Changing a minibinder for an Aeropyrum cofactor biosynthesis protein

The surface this binder covers is a mostly helical patch of nonpolar side chains bordered by lysines. It belongs to a dinitrogenase iron-molybdenum cofactor biosynthesis domain-containing protein from Aeropyrum sp. Nothing here is measured: every structure and outcome is a computed prediction.

Target sequence: MKFIVLAKGYKISNPLEADRLFLVDLKENFIREEESLGASKGLVVLTKAILKAKSVKAEGIIVSSIGLKGLEISEKLNINIYRFKGELKDLLDSRYLEKVSGDNIDICDCCMRRL

Starting binder, 69 residues: SEEEEELEEVLREFVKVKDGTLRKEKKKIALTVLRHFGKLVPRAVFERIKRRYSSADPDLAEAFEKVLQ

The binder lays its first two helices across the target's Leu43, Val44, Thr47, Leu51, Ile73 and Leu77. Each mutant is made from the best design so far, the incumbent, and compared with it. Changes are always to the binder and carry forward only when a mutant becomes the incumbent.

Q: What is the expected effect of E25M/K28L on binding?

A: It is expected to diminish binding. On the binder's second helix, Glu25 forms a salt bridge with target Lys54, while Lys28 only grazes target Leu77. The mutant cannot be placed reliably, so its contacts are unknown. Losing the charge pair is a plausible cause, but the two changes cannot be separated.

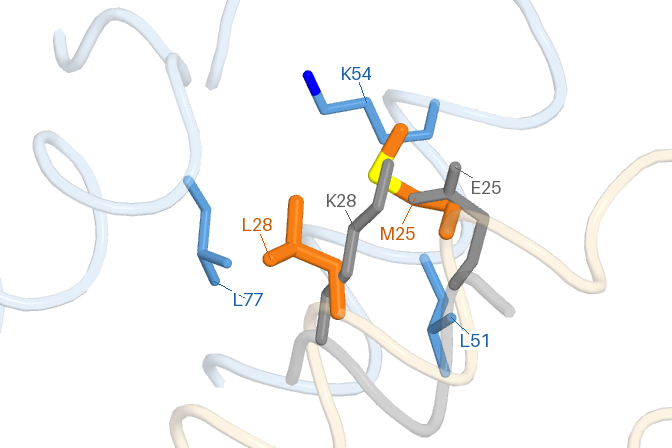
E25M/K28L near target Leu51, Lys54 and Leu77, with old side chains gray, new ones orange and target residues blue. Throughout, dashed lines are the polar contacts of just the one model drawn; the discussion ignores those that don't recur across predictions.

Q: Does V10P reduce the binder's predicted hold on the target?

A: Yes, the modelled hold is reduced. Val10, in the first helix, rests against target Leu43, and with proline no dependable arrangement emerges. Proline lacks the amide hydrogen that a helix uses for backbone hydrogen bonding, so it probably distorts this contact segment.

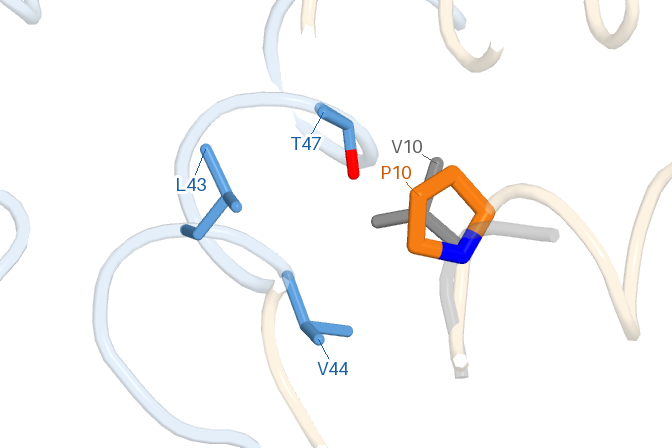
V10P, overlaid on the incumbent's pose, with target Leu43, Val44 and Thr47.

Q: Does T32Y retain, exceed or fall short of the incumbent's predicted binding?

A: It is predicted to fall far short. Thr32, on the second helix, nestles among target Ile73, Lys76 and Leu77. The tyrosine mutant's position is uncertain, and a likely reason is that a large ring cannot fit where a compact, branched side chain sits.

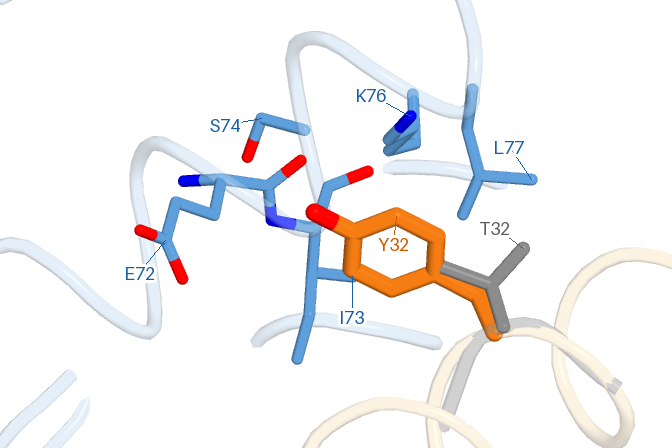
T32Y, overlaid on the incumbent's pose, with target Ile73, Lys76 and Leu77.

Q: How does E25P stack up against the incumbent on computed binding?

A: It comes out far behind. The model finds no convincing way to dock it. Proline removes the charge that pairs with target Lys54 and probably also bends the second helix, which may explain the size of the loss.

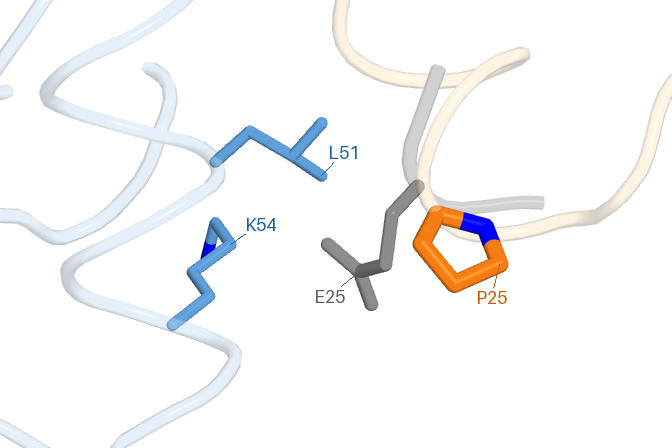
E25P beside target Leu51 and Lys54.

Q: Could E25R give the binder a tighter predicted hold?

A: No, a looser hold is predicted. Arginine suits a helix, but it puts a positive charge where glutamate pairs with target Lys54, and the placement is again unreliable. Methionine, proline and arginine all remove the negative charge, which suggests that this salt bridge matters.

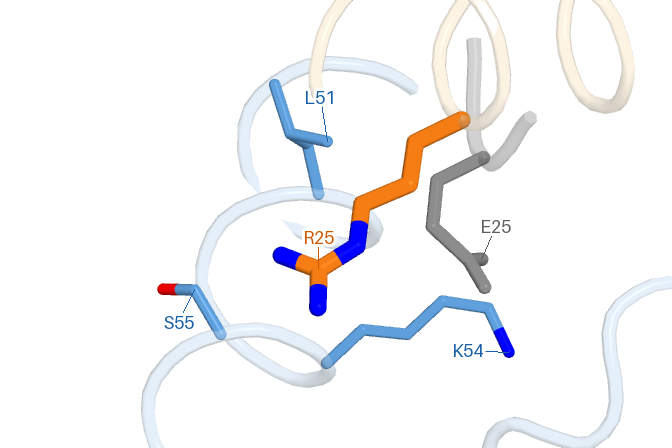
E25R beside target Leu51, Lys54 and Ser55.

Q: How would E6M/K28Y change the modelled interaction?

A: It would weaken it, by prediction. Glu6, in the first helix, lies against target Lys41 and Leu43, whereas binder Lys28 just brushes target Leu77. Both positions lose their charge, and the model cannot settle on a complex. Either change could be responsible.

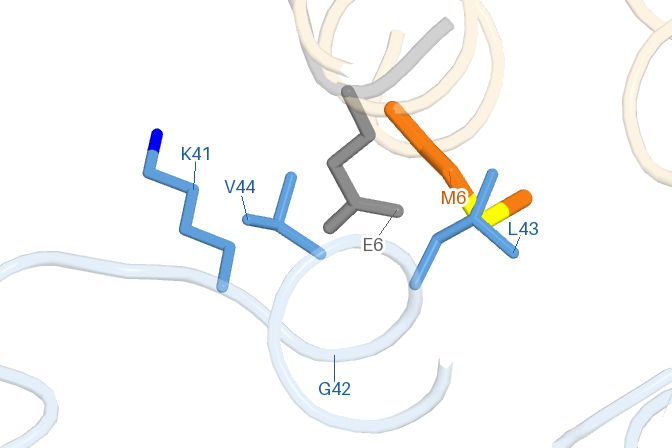
E6M, overlaid on the incumbent's pose, with target Lys41, Gly42, Leu43 and Val44.

Q: What is E6W expected to do to binding?

A: It is expected to diminish binding greatly. Tryptophan replaces the glutamate beside target Lys41 and Leu43, and no trustworthy pose results. This spot, where a target loop runs into a helix, seems to prefer a flexible, acidic side chain to a bulky ring.

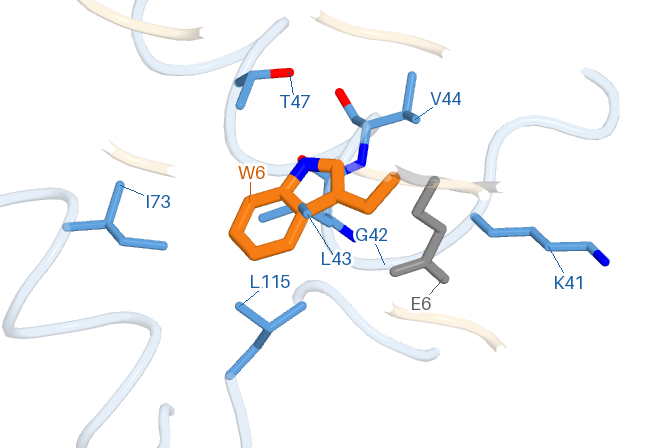
E6W, overlaid on the incumbent's pose, with target Lys41, Leu43 and Val44.

Q: Does E5K/V15L reduce how well the binder is predicted to hold on?

A: No, the predicted hold becomes firmer, and this mutant becomes the incumbent. Both changes are in the first helix. Glu5 gives up a salt bridge with target Lys41, and neither Lys5 nor Leu15 makes lasting contact, so their own contacts do not explain the gain.

The interface shifts elsewhere. Binder Glu9 gains a hydrogen bond to target Ser40, binder Val10 reaches target Val44, and binder Glu13 nears the like charge of target Glu35. Binder Glu6, Lys26 and Ile29 lose their packing against target Leu43, Leu51 and Thr47, respectively. The binder may be seated better, though neither change can take the credit alone.

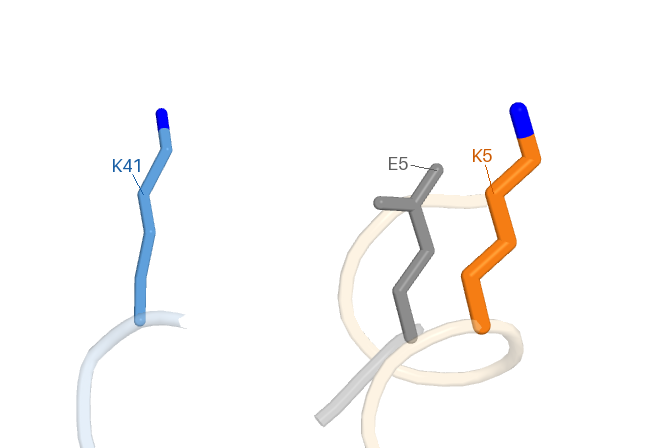
E5K beside target Lys41.

Q: Is E9R predicted to retain, exceed or fall short of the incumbent's binding?

A: It falls far short in the prediction. Glu9, on the first helix, hydrogen-bonds to target Ser40 and leans on target Val44. With arginine, the binder's position becomes uncertain. A long, positive side chain may be unwelcome near target Lys41 and Lys48.

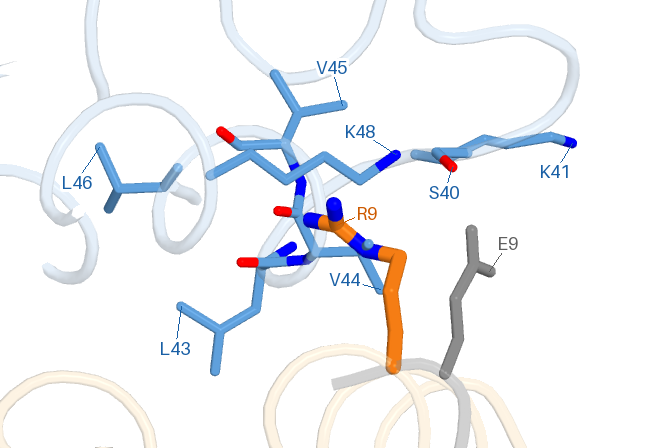
E9R, overlaid on the incumbent's pose, with target Ser40, Lys41, Val44 and Lys48.

Q: Where does E9M/L22V stand against the incumbent on predicted binding?

A: It is predicted to trail far behind. Met9 keeps the contact with target Val44 but loses Ser40, hydrogen bond included. On the second helix, Val22 touches target Lys54 and Ser55 just as Leu22 does, though valine is shorter and less comfortable in a helix. Either the lost bond or the poorer helix residue could contribute.

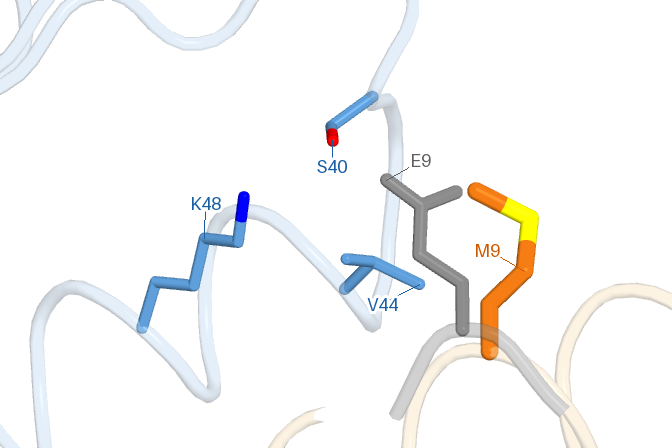
E9M with target Ser40, Val44 and Lys48.

Q: Could F14I tighten the modelled hold on the target?

A: Yes, a much tighter hold is predicted, and this mutant becomes the incumbent. Phe14, in the first helix, presses on target Thr47 and Leu51, while the smaller Ile14 only skims them. Binder Val10 now packs against target Leu43 and Thr47 as well as Val44, and binder Glu6 loses its packing on Val44. The ring may have been propping the helix away from the surface, so that a smaller side chain lets a neighbor settle in.

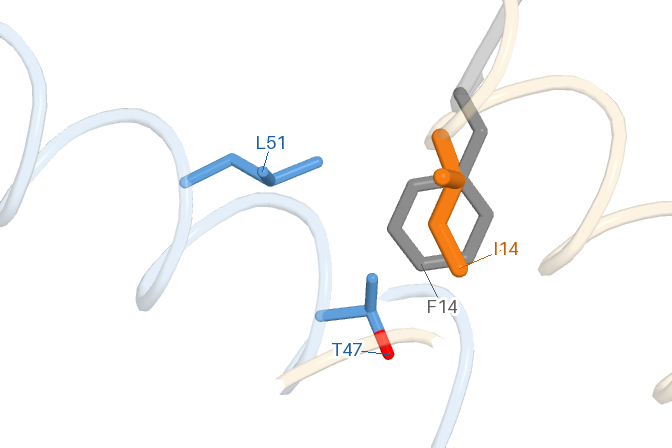
F14I with target Thr47 and Leu51.

Q: How would V10I/V33M alter the predicted interaction?

A: It likely would not alter it. Ile10 covers the same target Leu43, Val44 and Thr47 as valine, and Met33, on the second helix, keeps Val33's contact with Leu43. Binder Lys28 gains target Leu77 while binder His36 loses target Ile73. The slightly larger nonpolar side chains appear to fit without adding anything.

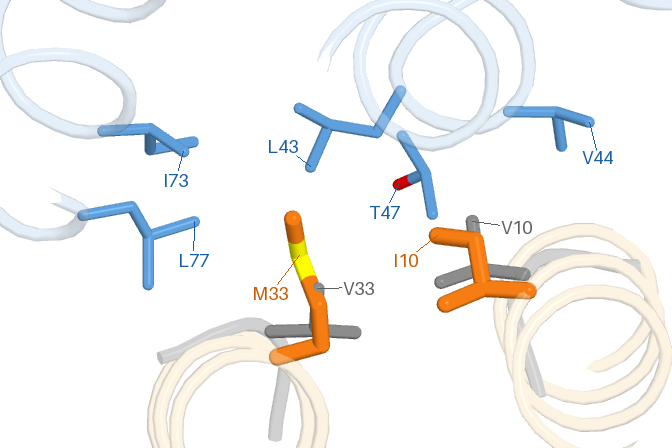
V10I/V33M with target Leu43, Val44, Thr47, Ile73 and Leu77.

Q: What effect on binding is expected from T32V/S54G?

A: Essentially none is expected. In the incumbent, Thr32 touches target Lys76 and Leu77. Valine, similar in shape, keeps these and adds Ile73, and binder Lys28 settles against Leu77. Binder position 54, in the third helix, has no persistent target contact as serine or glycine. The added packing brings the pair no net advantage.

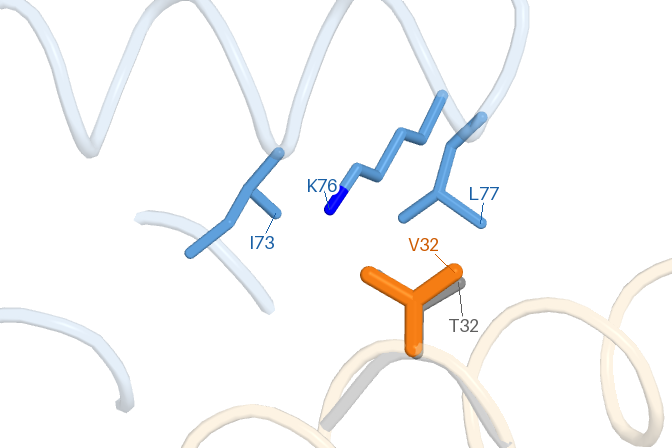
T32V with target Ile73, Lys76 and Leu77.

Q: Does E6A/K28R reduce the computed hold on the target?

A: Yes, the computed hold is reduced. In the incumbent, Glu6 hydrogen-bonds to the backbone of target Leu43. Alanine cannot, and merely grazes target Val44. Arg28 gains a hydrogen bond to the backbone of target Lys76, but binder Val10 loses target Leu43 and Thr47. Glu6 may anchor the first helix, although this pair does not isolate its effect.

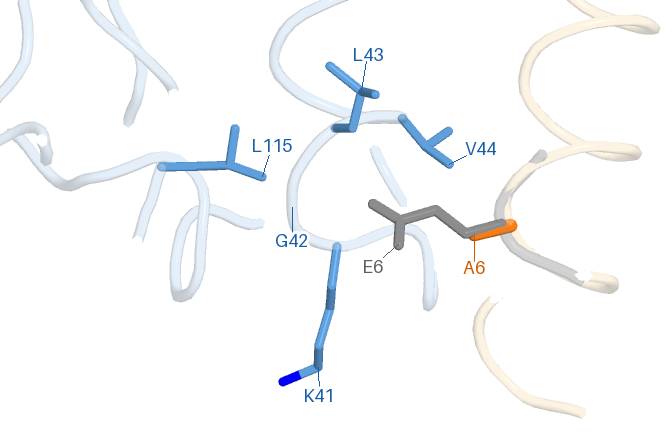
E6A with target Lys41, Gly42, Leu43 and Val44.

Q: Does E9L/H36Y retain, exceed or fall short of the incumbent's modelled binding?

A: It is predicted to retain it. In this incumbent, Glu9 simply packs against target Val44, without the earlier bond to Ser40, and leucine can do that job too. Tyr36, on the second helix, lies on target Leu43 and Ile73 as histidine does. Exchanging one flat ring for another appears to preserve the fit.

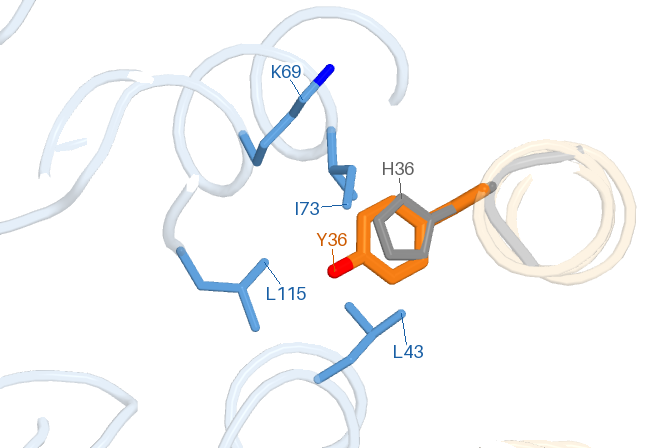
H36Y with target Leu43, Lys69, Ile73 and Leu115.

Q: How does T32V alone stack up against the incumbent on predicted binding?

A: It comes out roughly level. Valine again adds target Ile73 to Lys76 and Leu77, while binder Lys28 packs on Leu77 and hydrogen-bonds to the backbone of Lys76. Since a methyl group can replace threonine's hydroxyl, shape seems to count for more than polarity here.

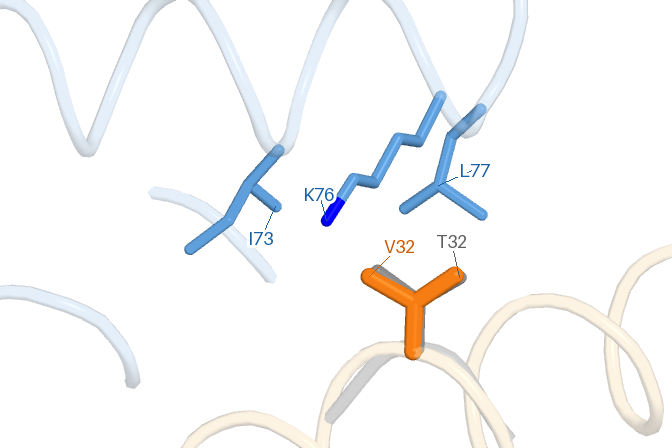
T32V on its own, with target Ile73, Lys76 and Leu77.

Q: Could T32A give a tighter hold in the model?

A: No, the predicted hold is much looser. Ala32 still touches target Leu77 but loses Lys76. Together with the tyrosine and valine mutants, this points to a narrow size window: alanine underfills the site, tyrosine overfills it, and threonine or valine fits.

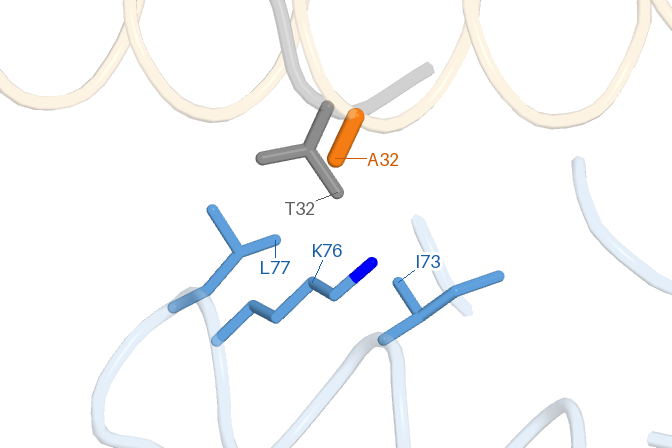
T32A with target Ile73, Lys76 and Leu77.

Q: How would V10I/H36V affect the computed interaction?

A: It is predicted to weaken it. Ile10 keeps target Leu43, Val44 and Thr47, and binder Lys28 gains target Leu77. Val36, however, hardly reaches target Leu43, Lys69 and Ile73, whereas histidine lies against Leu43 and Ile73. Because V10I is tolerated alongside V33M, the lost ring is the likelier cause, though H36V is not tested alone.

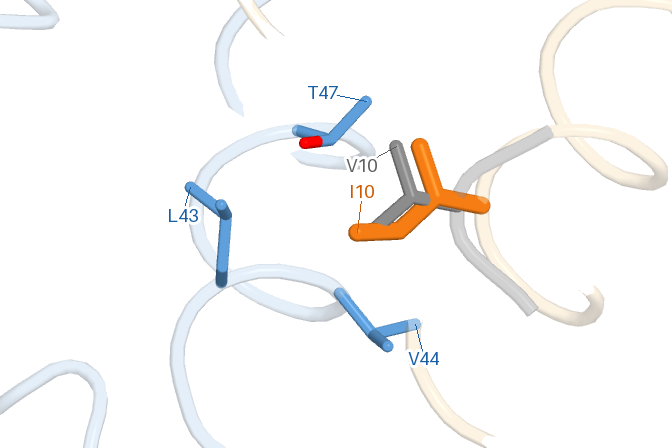
V10I with target Leu43, Val44 and Thr47.

Q: What is the expected effect of R12Q on binding?

A: It is expected to have no real effect. Position 12 is in the first helix, but neither arginine nor glutamine stays in contact with the target. Swapping one polar, helix-friendly residue for another probably leaves the interface undisturbed.

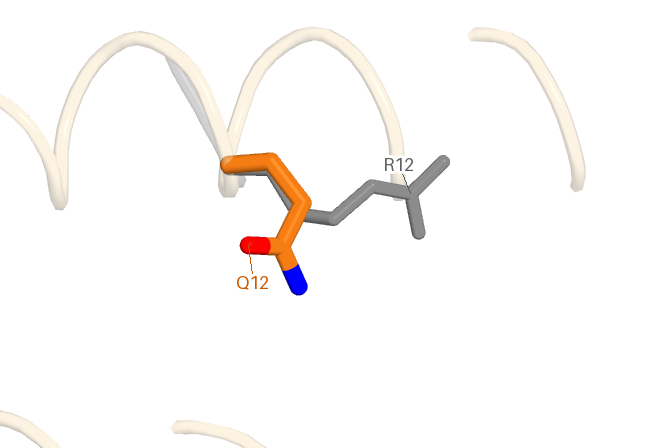
R12Q, with no target residue close enough to be drawn.

The best design overall is the last incumbent, carrying E5K/F14I/V15L. It is predicted to bind far better than the start, and its interface is modelled with confidence.

Final binder: SEEEKELEEVLREILKVKDGTLRKEKKKIALTVLRHFGKLVPRAVFERIKRRYSSADPDLAEAFEKVLQ

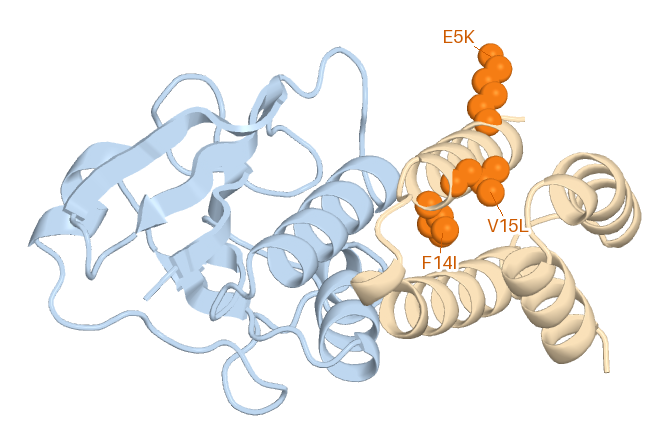
The final complex, with the target pale blue, the binder pale orange and side chains that differ from the start as orange spheres.

Against this target, the predictions favor well-sized nonpolar side chains in the middle of the interface. On the first helix, that means valine or isoleucine at binder position 10, over target Leu43, Val44 and Thr47, and isoleucine rather than phenylalanine at 14. On the second, they favor threonine or valine at 32, against target Lys76 and Leu77, and probably a ring at 36, over target Leu43 and Ile73. Binder Val33 and Phe37 also cover target Leu43, Val17 meets target Leu51, Leu22 meets target Lys54 and Ser55, and Ile29 spans target Ile50, Leu51 and Leu77, though none of these is changed alone.

Around the rim, the predictions favor glutamates: binder Glu25 paired with target Lys54, and Glu6 bonded to the backbone of target Leu43. Binder Glu13 also pairs with target Lys48, but is untested. They disfavor proline at 10 or 25, arginine at 9 or 25, tryptophan at 6, and either tyrosine or alanine at 32. Extra contacts do not in themselves improve predicted binding, and the largest gain comes from making a side chain smaller.